# Side-chain swaps in an antibody Fv modelled against a Spirochaetia methyltransferase

The starting design was an antibody Fv that sat across two neighbouring surfaces of a type 12 methyltransferase from Spirochaetia, possibly a single domain of that protein. Its heavy chain lay against strands and loops, while light-chain CDR-L1 rested on a helix. Every structure and outcome here came from prediction, and no binding was measured.

Target: MRGLPYYEESDYHRYLLSPARRDLFPVDPILDAIEWRGNENVLDFGMGNGYFLSGLLRRTAPNGHVWGAESQELLIDYILRKKVKEDIERFTPFYVERTEHPLLPDWIPMMDIIFCSIVLSTFADPTLPIKSVGRAMKPAGKILIVDWERVEAPSGPALVQKMSLDRMKFCINEAGCRIMKEWKINPYLYGLVIEKDPELFEERHFQDAVEN

Starting design: VH: DVQLQESGPSLVKPSQTLSLTCSVTGDSVSSGYWSWIRKFPGNRLEYMGYVLANGSPIYNPSLKSRISITRDTSKNQYYLDLNSVTTEDTATYYCANPLLNYWGQGTLVTVSA VL: DIVLTQSPATLSVTPGNSVSLSCRASQSVFFLLHWYQQKSHESPRLLIKAADELASGIPSRFSGSGSGTDFTLSINSVETEDFGMYFCQQQLSGPFTFGGGTKLEIK

Predicted structure:
């Protein structure tokens, strides 16, 4: 697992709960980069310890649903026991094996919104996971991305583990997506809102091409 | 006081579509999970699927090509359509919100030539 | 799909004795495992939510335990009204599944 190779499970949980994370990750300004209707299917891709989960649940209320993809069973267990109490019926976690080509399950609905916070830069080639989540997204859906600027920060991963904004934008374009919004959240984080390009994005190509 | 009531045919011929209605009073089908569950002869239960508050359905993969669960929030009803039935679809069908312990009385549907 | 295996298939017990019913999942379902009772000619009813949480109105002689893949429903001092079918159900995977059931009958 790149970005976390030396953390013990307890040490990773401690980092995810730290005051430094709260100081750097303003939930409302990040999530309100898009408009919410209260009925969306939203995927938290790489949800971690569920730091954004309460914010996502509130914005999809009353009729929406939050889907949480995570590769670490310990984190899924933590979220189920500690974070999702009154909204358990509007949240579904699922395991996604951490590979270069993450495979999302077929039983989930197509998503209106996909949220990627500090996850895409942990892949060697973000083009691949962007394609994977895009295939689970409605044509008019949006992906909201938050990731590290490649600068020294008070906390978080080492500089060498950070991916530049320019590299991320290149991978987004290579995935067949368009950038609809870009902003600096603070000196250490950037935000992007992206959509599929209907002319360039390749839906489930090998299976669908045979059937077409 | 929440009540769920199944309605529909008790006899369906093979290859036809089984259509059932669940009428809900005392709570809204636009909140929570609203499910179809069936019990086969021999006491085996199958969770057929459910509809979310936003209308998105989730289906049992074994039924995916044949099943449709929909709702009408203005009538406070939700529906099961099961296509291409066989005698193996003979069962008692329940509409339910199991975690709130809401269950219909169940309706026996027999599939027979 | 997540397969739930319940054992034993049938359990005979004299009223007043205690029993334990087993449910084993083919993969971890964390604590998202529920128990239902179905008596003859009745709809199912929820007994235990989320592995160990007693449902509203259920007598305290019922209890649940377990997490991950192995779960147990316990009935202390079985009463005559307790005979019937018992099912476990997982709520982790979107296509939820039931176990095959355990029949609790008088010895």
């Amino acid at each position: 697992m790149r970005g976390l190779p030396y953390y013990e499970e307890s040490d990773y949980h401690r980092y995810l709960l730290s005051p430094a994370r709260r100081d750097l990750f303003p939930v409302d300004p990040i999530l309100d980069a898009i408009e919410w209707r209260g009925n969306e299917n939203v995927l938290d891709f790489g949800m971690g310890n569920g730091y954004f989960l309460s914010g996502l649940l509130r914005r999809t209320a009353p009729n929406g649903h939050v889907w949480g993809a995570e590769s670490q069973e310990l984190l899924i267990d933590y979220i189920l026991r500690k974070k999702v109490k009154e909204d358990i019926e509007r949240f579904t976690p699922f395991y996604v094996e951490r590979t270069e080509h993450p495979l999302l399950p077929d039983w989930i609905p197509m998503m209106d919104i996909i949220f990627c916070s500090i996850v895409l830069s942990t892949f060697a080639d973000p083009t691949l996971p962007i394609k994977s989540v895009g295939r689970a997204m409605k044509p008019a859906g949006k992906i909201l991305i938050v990731d590290w600027e490649r600068v020294e920060a008070p906390s978080g991963p080492a500089l060498v583990q950070k991916m530049s904004l320019d590299r991320m934008k290149f991978c987004i374009n290579e995935a067949g997506c368009r950038i609809m919004k870009e902003w600096k959240i603070n000196p250490y984080l950037y935000g992007l809102v992206i959509e599929k390009d209907p002319e360039l994005f390749e839906e489930r190509h090998f299976q669908d091409a045979v059937e077409n | 006081d929440v009540q769920l009531q199944e309605s529909g045919p008790s006899l369906v011929k093979p290859s036809q579509t089984l259509s059932l209605t669940c009428s809900v009073t005392g709570d809204s089908v636009s909140s929570g999970y609203w499910s179809w569950i069936r019990k086969f002869p021999g006491n085996r239960l199958e969770y057929m699927g459910y509809v979310l508050a936003n209308g998105s359905p989730i289906y049992n993969p074994s039924l995916k090509s044949r099943i449709s669960i929909t709702r009408d929030t203005s009538k406070n009803q939700y529906y099961l359509d099961l296509n291409s039935v066989t005698t193996e679809d003979t069962a008692t069908y329940y509409c339910a919100n199991p975690l709130l312990n809401y269950w219909g009385q169940g309706t026996l549907v027999t599939v027979s030539a | 799909d997540i397969v739930l295996t319940q054992s034993p298939a049938t359990l005979s017990v004299t009223p007043g004795n205690s029993v334990s019913l087993s449910c084993r999942a083919s993969q971890s379902v964390f604590f998202l495992l529920h128990w239902y009772q179905q008596k003859s000619h009745e709809s199912p009813r929820l007994l235990i939510k989320a592995a160990d949480e007693l449902a509203s109105g259920i007598p305290s002689r019922f209890s649940g335990s377990g997490s991950g893949t192995d779960f147990t429903l316990s009935i202390n001092s079985v009463e005559t009204e307790d005979f019937g079918m018992y099912f476990c159900q997982q709520q982790l995977s979107g296509p939820f599944t039931f176990g095959g059931g355990t029949k609790l009958e008088i010895k």

Numbering runs sequentially along each chain, with no antibody scheme applied. Binder residues are marked heavy-chain or light-chain, and all others belong to the target.

Heavy-chain Tyr33, Leu52 and Ile58 covered His65, Trp67, Glu89 and Pro109, while heavy-chain Asn54 and Ser56 supplied hydrogen bonds around Asn41. Light-chain Phe30, Phe31 and Leu32 converged on helical Leu80, and light-chain Pro95 met Trp107.

## 1. Light-chain Phe30→Leu

This CDR-L1 phenylalanine lay along Glu73, Ile76, Asp77 and Leu80. With leucine there, the candidate was predicted to bind more tightly than the start and became the best design so far.

Leucine kept all of those neighbours except Leu80, and light-chain Pro95 lost contact with Trp107. A smaller aliphatic group may fit this stretch of helix more comfortably, though the contacts alone did not explain the gain.

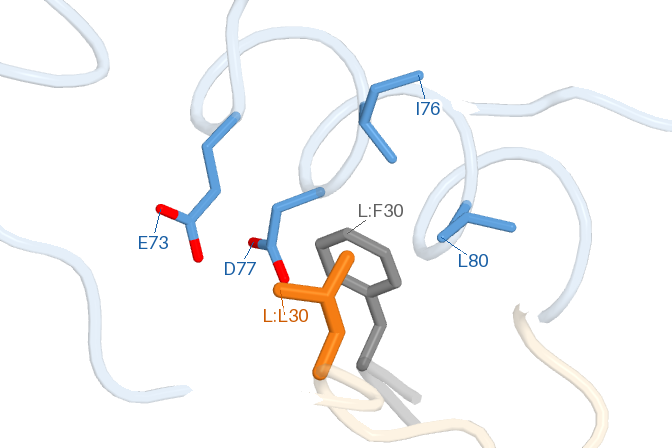
Light-chain Phe30→Leu beside Glu73, Ile76, Asp77 and Leu80, with the old side chain gray, the new one orange and target residues blue. Dashes in these pictures mark polar contacts in a single prediction; the text follows the consensus of the predictions, so the two can differ.

## 2. Light-chain Leu32→Met and Gly94→Pro

Light-chain Leu32 touched Leu80, and light-chain Gly94 in CDR-L3 made a backbone hydrogen bond to Trp107. Predicted affinity was higher than for the best design so far, and both swaps were carried forward alongside light-chain Leu30.

Methionine stayed on Leu80, and proline traded the hydrogen bond for packing against Trp107. Heavy-chain Tyr33 also gained a hydrogen bond to the Glu89 backbone. Proline stiffens loops and sits well on aromatic rings, while methionine is an adaptable hydrophobe, so either could have helped.

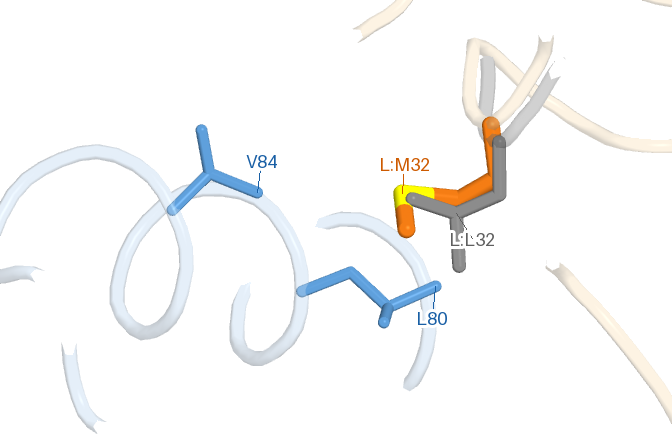
Light-chain Leu32→Met with Leu80 and Val84.

## 3. Heavy-chain Asn54→Arg

This CDR-H2 asparagine hydrogen-bonded to Asn41 and the Asn39 backbone, and its own backbone bonded to that of Asn63. The candidate was expected to be a far weaker binder than the best design so far and was dropped.

The complex could not be placed reliably, leaving no new contacts to interpret. A long, charged arginine probably could not reproduce the short-range geometry of the amide.

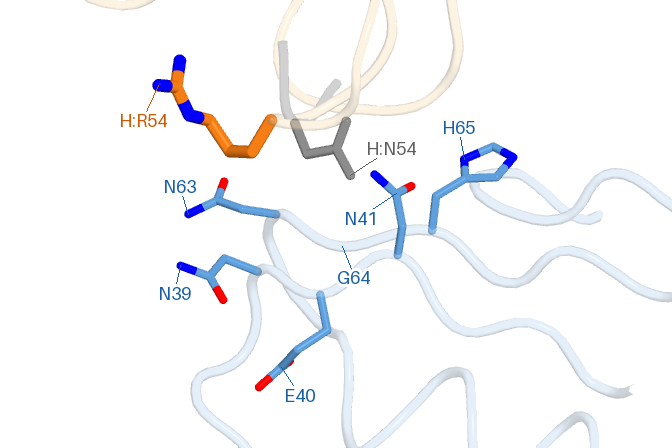
Heavy-chain Asn54→Arg among Asn39, Glu40, Asn41, Asn63, Gly64 and His65.

## 4. Heavy-chain Ile58→Val and light-chain Ser93→Thr

Heavy-chain Ile58 rested on Trp67 and Pro109, while light-chain Ser93 only grazed Trp107. Predicted affinity was about level with the best design so far, and neither swap was kept.

Valine held Trp67 and met Trp107 in place of Pro109, which heavy-chain Ser56 picked up. Threonine remained peripheral. These conservative changes seemed merely to redistribute the packing.

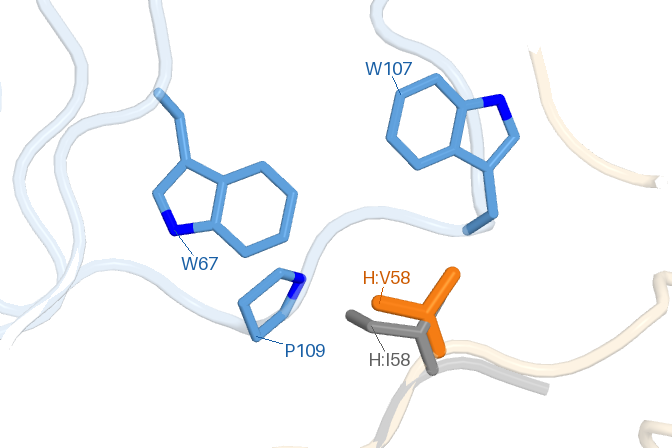
Heavy-chain Ile58→Val with Trp67, Trp107 and Pro109.

## 5. Heavy-chain Asn54→Ala

Here the asparagine bonded to Asn39, Asn41 and Asn63 was cut back to a methyl side chain. The candidate was predicted to bind far more weakly, so the best design so far stood.

Alanine only leaned on Asn63. Heavy-chain Ser56 lost its bond to Asn41, heavy-chain Tyr33 left His65, and light-chain Phe31 left Val84. A new backbone bond from heavy-chain Gly32 to Glu89 did not compensate. Since both larger and smaller replacements fared badly, the amide's hydrogen bonds probably held this region in register.

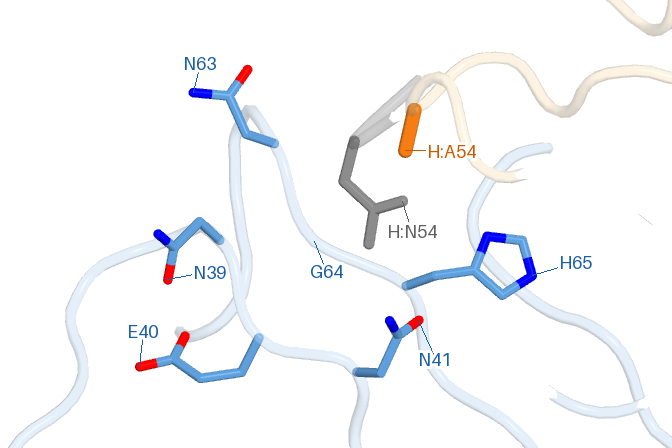
Heavy-chain Asn54→Ala with Asn39, Glu40, Asn41, Asn63, Gly64 and His65.

## 6. Heavy-chain Gly32→Ser and Leu52→Asn

Heavy-chain Gly32 brushed Glu89, and heavy-chain Leu52 covered His65 and Trp67. Against the best design so far, predicted affinity was far lower, and the pair was discarded.

No dependable binding arrangement emerged. A polar amide may be a poor cover for those rings, or serine may have disturbed CDR-H1. The effects could not be separated.

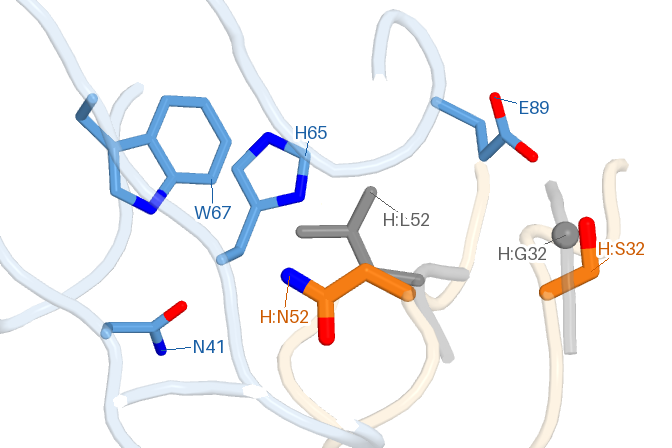
Heavy-chain Leu52→Asn and Gly32→Ser with Asn41, His65, Trp67 and Glu89.

## 7. Heavy-chain Pro57→Thr

This CDR-H2 proline had no persistent contact with the target. The candidate was expected to bind about as well as the best design so far, which stayed in place.

Threonine just reached Trp107, and contact with Pro109 passed from heavy-chain Ile58 to Ser56. The loop apparently did not depend on this proline's rigidity.

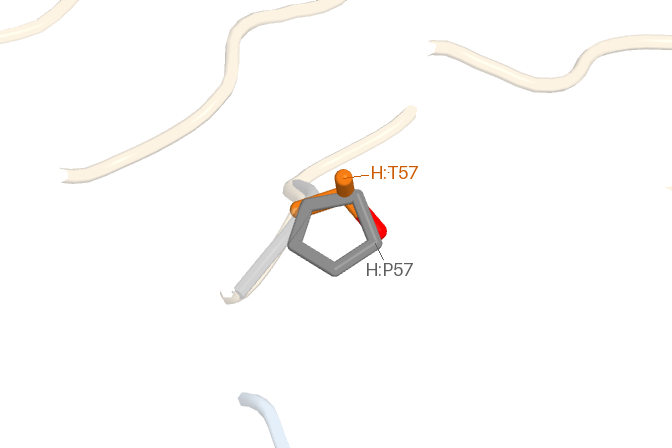
Heavy-chain Pro57→Thr, with no target residue near enough to draw.

## 8. Heavy-chain Ser30→Ala and Pro57→Thr

Heavy-chain Ser30 skimmed Asn63, while heavy-chain Pro57 stood clear of the target. Together the swaps left predicted affinity essentially unchanged, and they were not adopted.

Both new residues stayed marginal, and the Pro109 handover recurred. Framework heavy-chain Lys64 lost its hydrogen bond to the Asp106 backbone, suggesting that this bond contributed little.

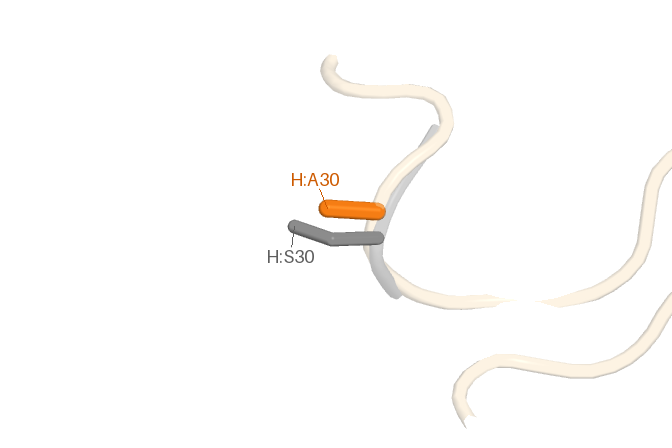
Heavy-chain Ser30→Ala, with no target residue within drawing range.

## 9. Heavy-chain Gly32→Leu and light-chain Phe31→Tyr

The glycine lay at the fringe of Glu89, and the phenylalanine spread over Leu80, Arg81 and Val84. This candidate was expected to be a weaker binder than the best design so far and was set aside.

Leucine found no lasting partner, and tyrosine retained only a glancing contact with Val84. Heavy-chain Tyr33 lost His65 and its bond to Glu89. The added hydroxyl may have been awkward on the largely nonpolar helix patch, but bulk in CDR-H1 could also have shifted the binder.

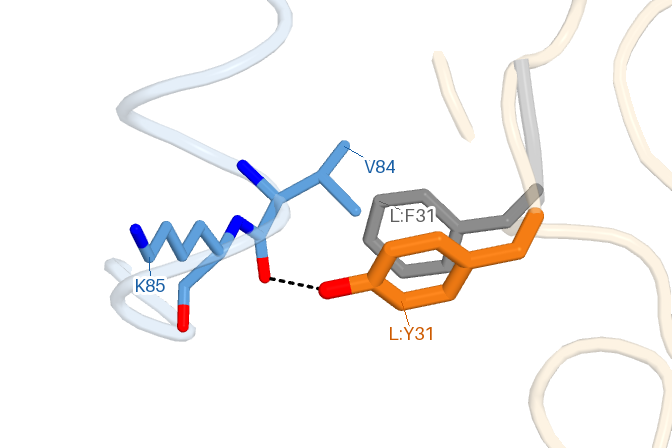
Light-chain Phe31→Tyr with Val84 and Lys85, the old binder overlaid on the new pose.

## 10. Heavy-chain Tyr33→Arg and light-chain Leu30→Tyr

Heavy-chain Tyr33 lay against His65 and Glu89 and bonded to the latter's backbone. Light-chain Leu30 touched Glu73, Ile76 and Asp77. Predicted affinity was lower, and the best design so far was retained.

Arginine made no stable contact, despite its potential to pair with glutamate. The new tyrosine hydrogen-bonded to Glu73 and covered Ile76, Asp77 and Leu80, while light-chain Met32 reached Val84 and light-chain Leu92 reached Leu80. The heavy-chain loss may have outweighed these additions, although the first candidate had also favored leucine over a ring at light-chain position 30.

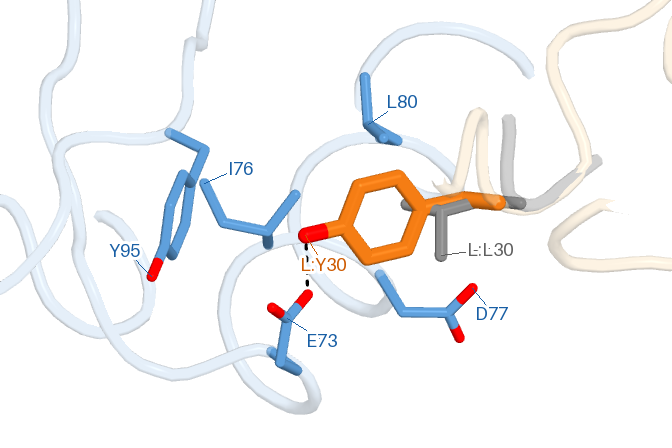
Light-chain Leu30→Tyr with Glu73, Ile76, Asp77, Leu80 and Tyr95.

## 11. Heavy-chain Ser30→Ala

The serine at the edge of Asn63 was now swapped alone. Predicted binding matched the best design so far closely, and serine stayed.

Alanine made the same faint contact, so the hydroxyl appeared dispensable.

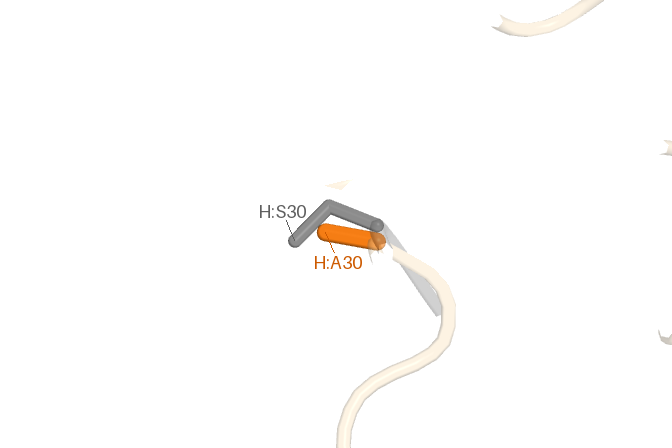
Heavy-chain Ser30→Ala, shown without target residues because none lay close enough.

## 12. Heavy-chain Ile58→Val

This swap shortened the side chain lying on Trp67 and Pro109. The candidate was predicted to bind about as tightly as the best design so far and did not replace it.

Valine again met Trp67 and Trp107, with heavy-chain Ser56 taking up Pro109. Either branched hydrophobe seemed adequate here.

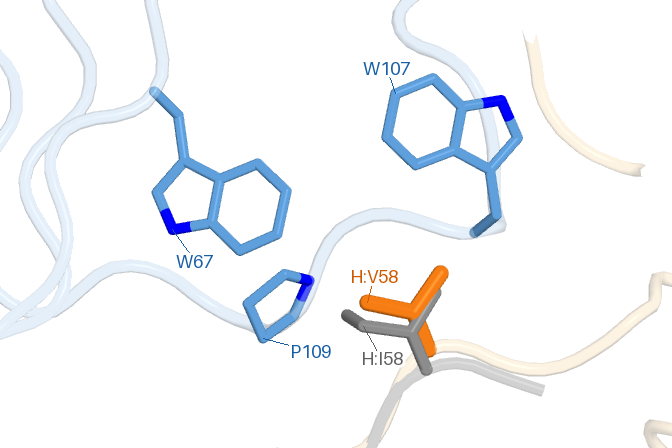
Heavy-chain Ile58→Val beside Trp67, Trp107 and Pro109.

## 13. Heavy-chain Ser30→Tyr and light-chain Phe31→Asp

The serine had slight contact with Asn63, whereas the phenylalanine covered Leu80, Arg81 and Val84. A far weaker binder than the best design so far was expected from this pair, and it was dropped.

Tyrosine lay against Asn63 and hydrogen-bonded to it, and heavy-chain Asn54 added packing with Asn39. Aspartate, however, held no contact, even with Arg81. Light-chain Leu30 lost Glu73, and light-chain Met32 lost Leu80. Replacing a nonpolar ring with a short carboxylate probably loosened CDR-L1, though neither swap was tested alone.

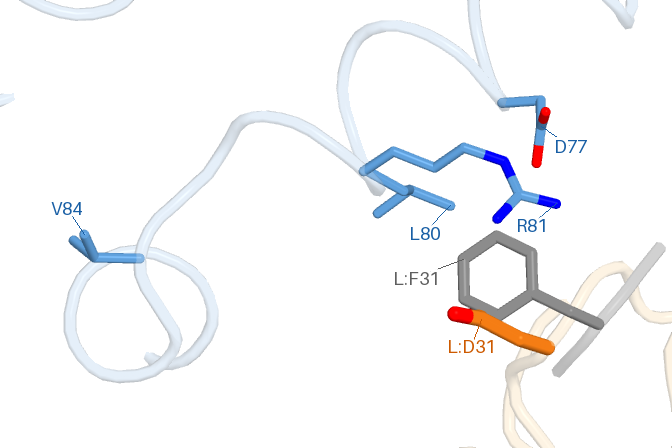
Light-chain Phe31→Asp with Asp77, Leu80, Arg81 and Val84.

## 14. Heavy-chain Tyr33→Phe and Ile58→Pro

Heavy-chain Tyr33 engaged His65 and Glu89, including the backbone hydrogen bond, and heavy-chain Ile58 spanned Trp67 and Pro109. The candidate was predicted to bind far more weakly than the best design so far and was not kept.

Phenylalanine had no consistent target contact, and proline retained only Trp67. Light-chain Phe31 lost Val84, while heavy-chain Ser31 gained a bond to Glu89. As arginine had also disengaged, heavy-chain position 33 may need both ring and hydroxyl, but proline could equally have distorted CDR-H2.

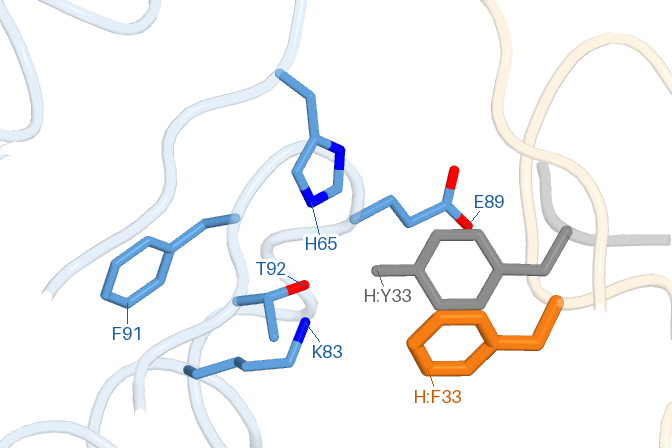
Heavy-chain Tyr33→Phe with His65, Lys83, Glu89, Phe91 and Thr92.

## What the predictions favored for this target

The best design overall was the second candidate, carrying light-chain Phe30→Leu, Leu32→Met and Gly94→Pro. Its interface was modelled with confidence, and its predicted affinity was far higher than that of the start.

Final design: VH: DVQLQESGPSLVKPSQTLSLTCSVTGDSVSSGYWSWIRKFPGNRLEYMGYVLANGSPIYNPSLKSRISITRDTSKNQYYLDLNSVTTEDTATYYCANPLLNYWGQGTLVTVSA VL: DIVLTQSPATLSVTPGNSVSLSCRASQSVLFMLHWYQQKSHESPRLLIKAADELASGIPSRFSGSGSGTDFTLSINSVETEDFGMYFCQQQLSPPFTFGGGTKLEIK

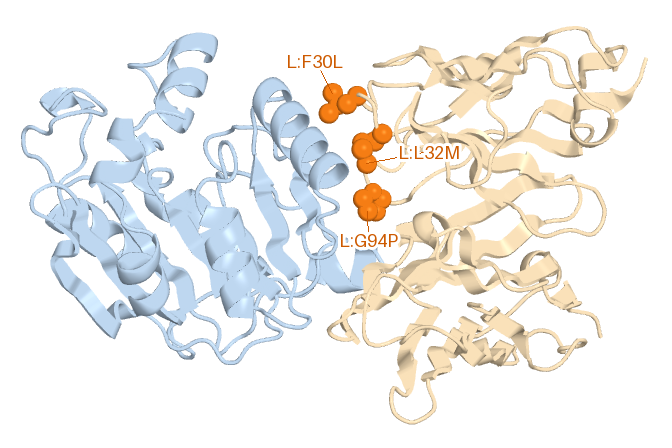
The final complex, with the target pale blue, the binder pale orange and side chains that differ from the start as orange spheres.

On the strands and loops, the predictions favored a compact amide at heavy-chain position 54, bonding around Asn39 and Asn41 with support from heavy-chain Ser56. That preference had the clearest evidence, coming from single swaps. Paired swaps suggested keeping heavy-chain Tyr33 against His65 and Glu89, Leu52 over His65 and Trp67, and Gly32 in CDR-H1. Heavy-chain position 58 accepted isoleucine or valine, while heavy-chain positions 30 and 57 and light-chain position 93 tolerated small substitutions.

On the helix, the predictions favored nonpolar cover from light-chain Leu30, Phe31 and Met32, with light-chain Pro94 against the nearby Trp107 loop. The methionine and proline were supported only as a pair. The changes to avoid were those that removed the heavy-chain Asn54 amide and, less certainly, those that put polar or charged groups in place of well-packed side chains. New hydrogen bonds elsewhere did not restore predicted affinity once the central contacts were gone.